# Tuning a minibinder against a PqqD family protein

The target, a PqqD family protein from Nitrogeniibacter: MTDPVLASVGARAACVAIHPGRSLALSPEWQEDEPSILFDRNSGDYWVIAPTARQWIEHLMHSAHAIPAEFLIEAVPPEVRDDAETALKQLIKLDIFRDSSD

The starting 68-residue minibinder: MKVFSLKRLPNGYREMTYRDENGRVVEVYLPTKEVDELIKKFWGQPKKTLRELERMGEEALREKEAAQ

This is the structural model for those sequences.
Amino acid sequence: MTDPVLASVGARAACVAIHPGRSLALSPEWQEDEPSILFDRNSGDYWVIAPTARQWIEHLMHSAHAIPAEFLIEAVPPEVRDDAETALKQLIKLDIFRDSSD
Amino acid sequence: MKVFSLKRLPNGYREMTYRDENGRVVEVYLPTKEVDELIKKFWGQPKKTLRELERMGEEALREKEAAQ
């Protein structure tokens, strides 16, 4: 059985960072596996985000550099990597992350 | 109801986007002041914040449907 290997497709962003137009705040940490609230001070918008996205945002907020997208994807269990790819694309679409491949 | 986002609009309302029980994406409009006060009040309790936002959204949806 051969899956189309979307995780190996270079069509994903090579690296991602917090979009430079954002000034993000996260609700205080609460129970694992529950959603968090993300706030952007610049737009005034809120989003409800999954625990995986919270972890990515926290990591990128403490990083001085863009991080390869595959590092973020590889941090999740293999059985949910397709869902993680979708979530990453959504964060880029929402201008929460900026990719360097475009 | 699963809330996705609360976009701030210039007209004194927020557009809350959520997914209903049938998986349908729905938008309702909530007064910005009430939403922001609720989020500020319960910032340290995200679970309660989300529950209260869901309640507000359900009331707004019922009012929207009753007006049809």

The site centers on a target strand carrying Tyr46, Trp47 and Val48, which pairs with the binder's first strand through backbone hydrogen bonds. Nearby, target Leu26, Ser27, Pro28, Trp30, Pro35 and Ile37 meet the binder's second helix and the loop before it. The structures and outcomes here are computed predictions, not measurements.

Each mutant is built on the current lead and compared with it. Mutations always refer to binder residues.

## Leu6→Tyr + Arg14→Tyr

What do tyrosines on the first two strands do?

Result: Predicted binding is sharply reduced. Both original residues rest against target Tyr46, and Arg14 also hydrogen-bonds to the backbone of target Gly44. Two added rings may crowd this spot, but the mutant has no reliable pose to check.

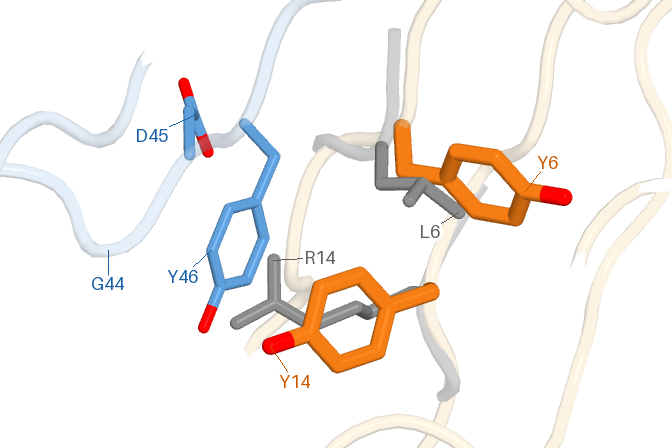
Leu6→Tyr + Arg14→Tyr overlaid on the earlier pose near target Gly44, Asp45 and Tyr46, with old side chains gray, new ones orange and target residues blue. These views use one predicted model apiece and draw its polar contacts as dashes; the text follows the consensus of the predictions, so the two can differ.

## Arg14→Ser + Lys47→Pro

How about serine in the second strand and proline in the second helix?

Result: The mutant is far inferior by the score, and its placement is uncertain. Serine probably cannot cover target Tyr46 as arginine does, while proline may disturb the helix where Lys47 meets target Trp30.

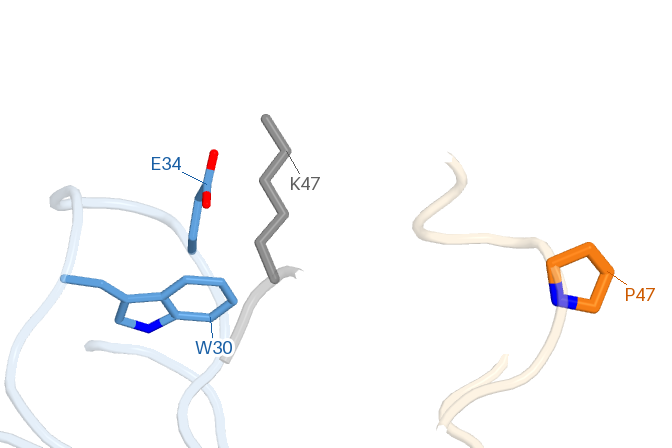
Lys47→Pro overlaid on the earlier pose, with target Trp30 and Glu34.

## Phe4→Ile + Lys40→Arg

What follows from changing the first strand and first helix together?

Result: Predicted binding is improved, making this the current lead. Ile4 keeps the backbone bond to target Val48, and neither residue at position 40 steadily touches the target. The contacts leave the gain unexplained, though isoleucine generally suits strands.

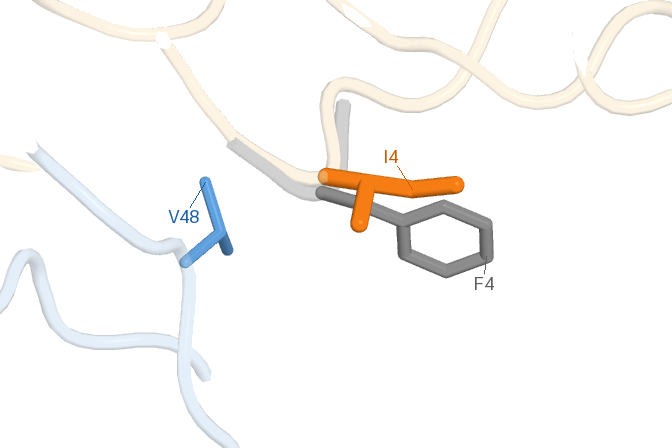
Phe4→Ile beside target Val48.

## Lys47→Ala + Glu59→Lys

What happens with two substitutions in the second helix?

Result: The pair is predicted to boost binding and is carried forward. Lys47 has no stable contact by this stage, whereas Ala47 settles against target Trp30, perhaps because a small, helix-friendly residue fits more readily. Position 59 makes no lasting contact either way, although its charge reversal could contribute.

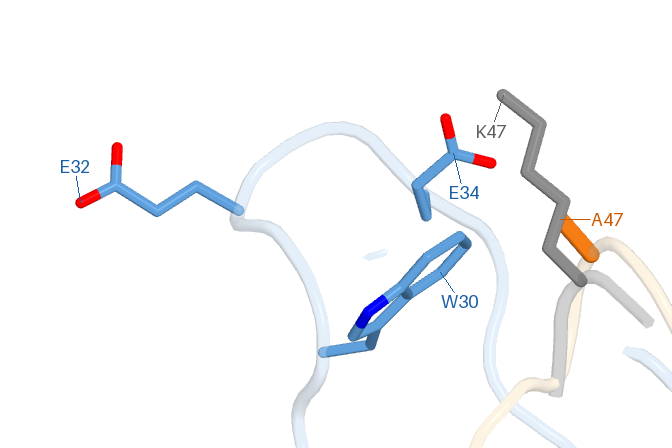
Lys47→Ala with target Trp30, Glu32 and Glu34.

## Val3→Thr + Leu50→Ala

How does a less hydrophobic pair fare?

Result: It is superior by the score and becomes the current lead. Thr3 only grazes the target where valine leaned on Val48, and binder Ala50 keeps target Pro35 but gives up Val48.

Elsewhere, binder Met1, Ile4 and Pro46 gain packing against target Ala87, Val48 and Ser36, respectively, while binder Ala47 leaves Trp30. The smaller side chain may let the binder reseat itself.

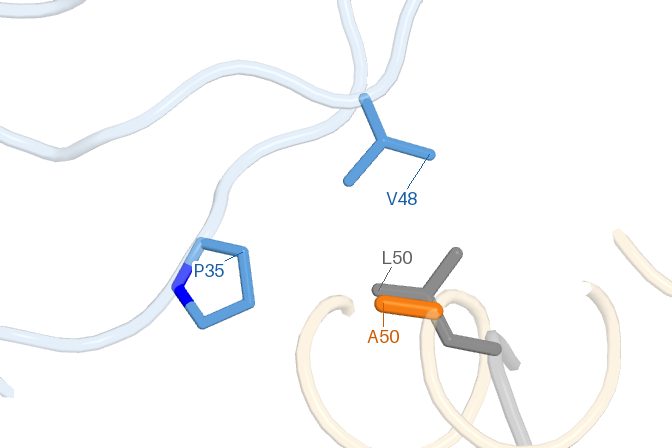
Leu50→Ala with target Pro35 and Val48.

## Leu6→Val + Pro46→Leu

What if one side chain shrinks and another grows?

Result: The predicted effect is strongly negative, with no dependable pose. Valine may cover target Tyr46 less well than Leu6, and leucine may be too bulky where binder Pro46 meets target Ser27 and Ser36.

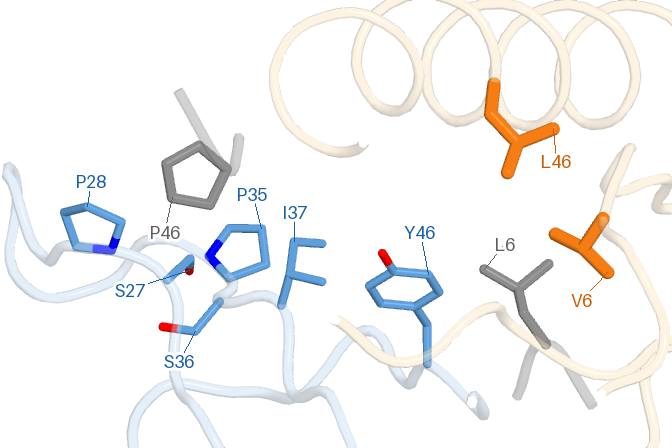
Pro46→Leu + Leu6→Val overlaid on the earlier pose, with target Ser27, Ser36 and Tyr46.

## Ser5→Trp + Trp43→Ser

What comes of exchanging a serine and a tryptophan?

Result: Predicted binding is reduced. Unlike the lightly touching Ser5, Trp5 packs against target Asp45, Trp47 and Leu94 and hydrogen-bonds to Asp45. But binder Ser43 loses all of tryptophan's contacts with target Leu26, Ser27, Pro28 and Ile37, which probably outweighs that gain.

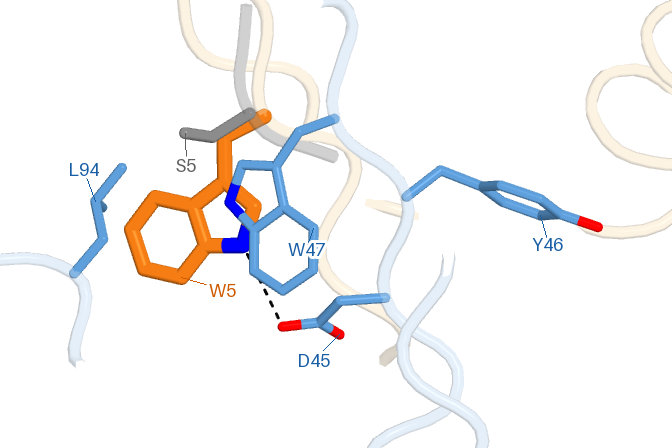
Ser5→Trp with target Asp45, Tyr46, Trp47 and Leu94.

## Asp36→Thr + Trp43→Leu + Ala47→Tyr + Thr49→Met

What do four changes across the helices and their connecting loop do?

Result: They are predicted to diminish binding greatly, and no clear pose emerges. Leucine offers less surface than Trp43. Larger residues may also crowd target Glu34 and Pro35, now touching Ala47, or target Ile37, which meets Thr49. The effects cannot be separated.

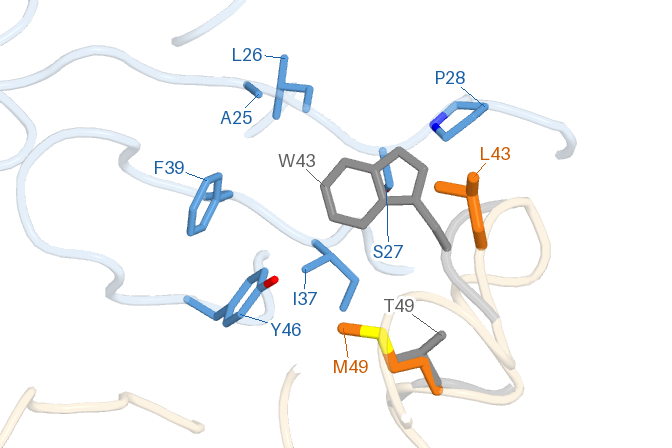
Trp43→Leu + Thr49→Met overlaid on the earlier pose, with target Leu26, Pro28 and Ile37.

## Ile4→Tyr + Lys7→Asn + Asp36→Arg + Ala47→Pro

How does a set spanning the first strand and both helices perform?

Result: This mutant is much inferior by the score and cannot be placed reliably. It alters Ile4 against target Val48, Lys7 against target Asp45, and Asp36 at the edge of target Tyr46. A helical proline is again suspect, though never tested alone.

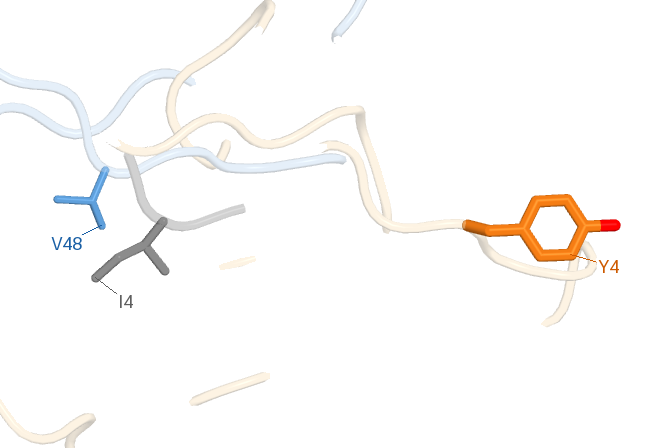
Ile4→Tyr overlaid on the earlier pose beside target Val48.

## Lys2→Ala + Ser5→Val + Arg14→Ile + Pro46→Ser

What about three nonpolar substitutions and a serine?

Result: The predicted effect is positive, and all four enter the current lead. Where Lys2 barely reached the target, Ala2 packs against Trp47 and its backbone bonds to Gln90. Val5 gives target Trp47 and Leu94 a nonpolar partner, and binder Ser46 replaces packing on target Ser27 with a hydrogen bond.

Ile14 still covers target Tyr46, while binder Arg8 takes over the bond to target Gly44. Backbone pairing extends, linking Met1 to target Ala50 and Thr3 to target Val48. These gains plausibly outweigh lost contacts with target Asp45 and Pro35, but no single mutation can claim the credit.

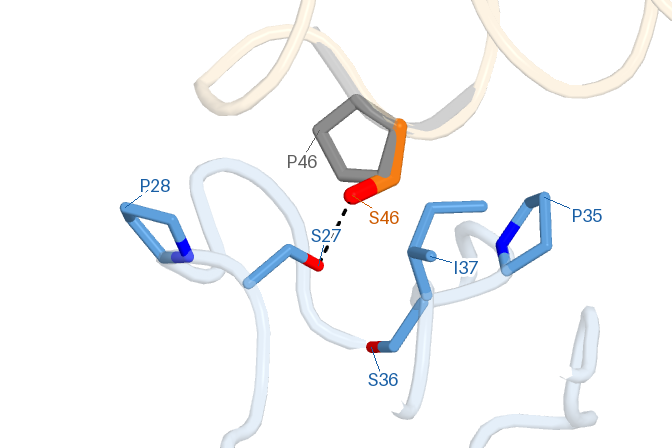
Pro46→Ser with target Ser27, Pro28 and Ser36.

## Met1→Ile + Ile4→Val

Do two conservative changes near the N-terminus matter?

Result: Predicted binding falls. Both positions keep their contacts, so the cause is unclear. Further away, binder Trp43 gains target Ala25 and Phe39, while binder Ala47 and Ala50 lose target Pro35 and Val48, suggesting a shift in seating.

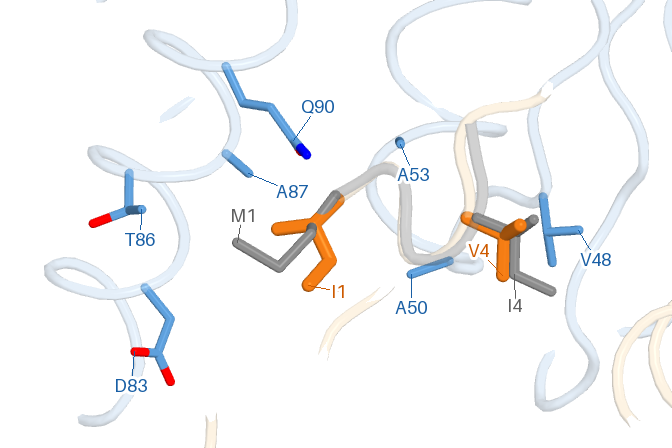
Met1→Ile + Ile4→Val with target Val48, Ala50 and Ala87.

## Leu6→Ala + Trp43→Tyr

What happens with a smaller aliphatic residue and a smaller aromatic one?

Result: The predicted effect is strongly negative, leaving no trustworthy pose. Alanine probably exposes target Tyr46, and tyrosine may not span the patch from target Leu26 to Ile37 as tryptophan does.

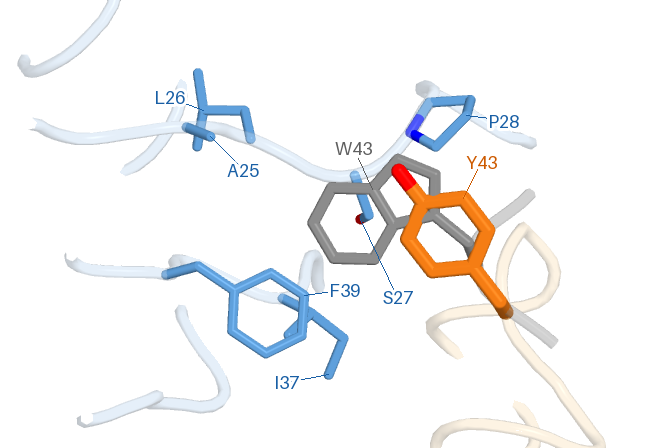
Trp43→Tyr with target Leu26, Ser27, Pro28 and Ile37.

## Ala2→Lys + Ser46→Pro

What if two positions return to their starting residues?

Result: The reversal is predicted to diminish binding. Lys2 loses target Trp47 and Gln90, and the neighboring backbone bonds from Met1 and Thr3 disappear. Binder Pro46 touches target Trp30 but cannot hydrogen-bond to Ser27. This supports keeping alanine and serine as a pair, without showing which matters more.

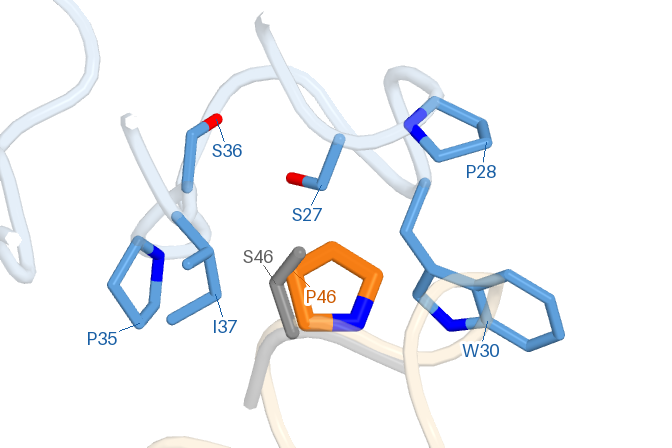
Ser46→Pro with target Ser27, Trp30 and Ser36.

## Leu6→Met + Ile39→Tyr

How do different side chains around target Tyr46 fare?

Result: Predicted binding is greatly reduced. Met6 retains leucine's backbone bond and packing, and Tyr39 adds target Ile37 to its Tyr46 contact. The contacts don't explain the drop, though a poorer fit of shapes is possible.

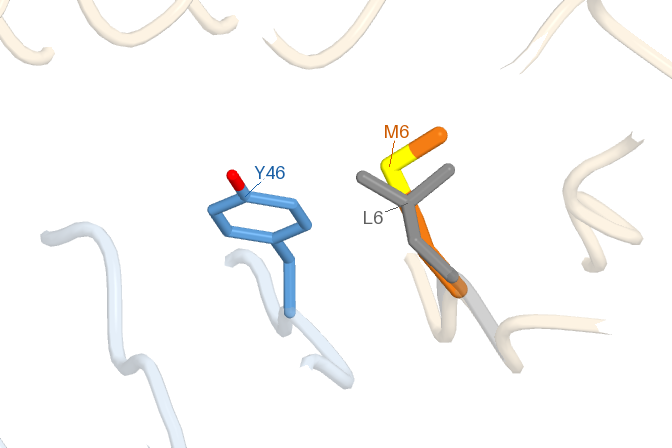
Leu6→Met beside target Tyr46.

## Leu6→Val + Arg8→His

What do two shorter residues in the first strand do?

Result: The mutant is far inferior by the score. Both positions preserve their contacts, and His8 also reaches target Tyr46. However, binder Ile14 and Val35 lose that ring, suggesting that the surrounding cluster loosens despite new contacts elsewhere with target Asp45 and Phe39.

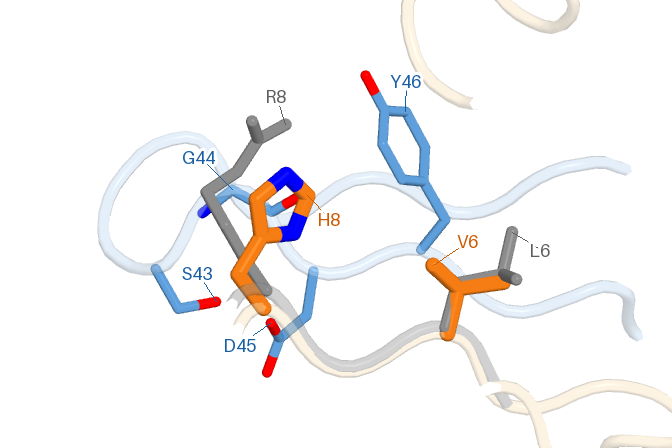
Arg8→His + Leu6→Val with target Gly44, Asp45 and Tyr46.

## Trp43→Thr + Ala47→Ile

What about beta-branched residues in the loop and second helix?

Result: The pair is predicted to diminish binding severely, with no convincing pose. Threonine probably leaves tryptophan's patch uncovered, and isoleucine may crowd target Glu34 and Pro35.

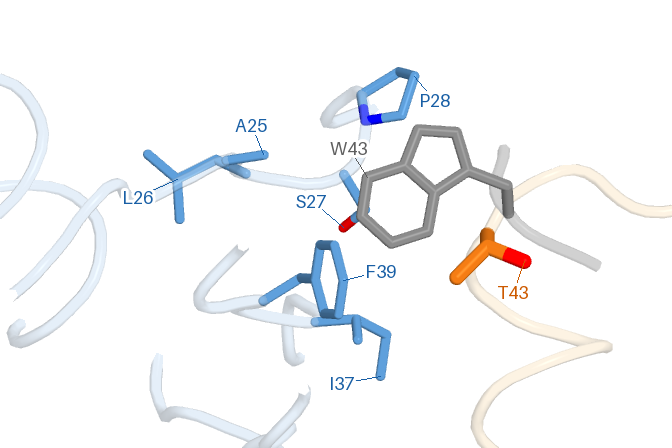
Trp43→Thr overlaid on the earlier pose, with target Leu26, Pro28 and Ile37.

## The final design

The best design is the Lys2→Ala + Ser5→Val + Arg14→Ile + Pro46→Ser mutant, which also inherits Val3→Thr, Phe4→Ile, Lys40→Arg, Lys47→Ala, Leu50→Ala and Glu59→Lys. It is far superior to the start by the score, and its interface is modelled with confidence.

Its sequence: MATIVLKRLPNGYIEMTYRDENGRVVEVYLPTKEVDELIRKFWGQSAKTARELERMGEKALREKEAAQ

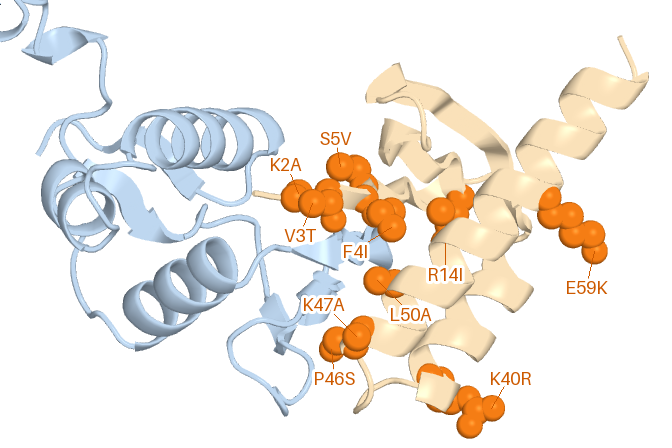
The final complex, with the target pale blue, the binder pale orange and side chains that differ from the start as orange spheres.

## What this target wants

The predictions favor extended backbone pairing between binder residues 1 to 6 and the target stretch from Tyr46 to Ala50. Compact nonpolar residues suit this edge: Ala2 and Val5 against target Trp47, and Ile4 against target Val48.

They also favor enclosing target Tyr46 with binder Leu6, Ile14, Val35 and Ile39, with Asp36 hydrogen-bonding to it and Arg8 holding nearby target Gly44 and Asp45. Binder Trp43 supplies a broad ring for target Leu26, Ser27, Pro28 and Ile37. The second helix does best with small residues: Ser46 bonding to target Ser27, Thr49 on target Ile37, and alanines at 47 and 50.

The predictions argue against replacing Leu6 or Trp43, and against proline or bulky hydrophobic residues at binder position 47. Every such mutant fares worse, though each carries other mutations that may share the blame.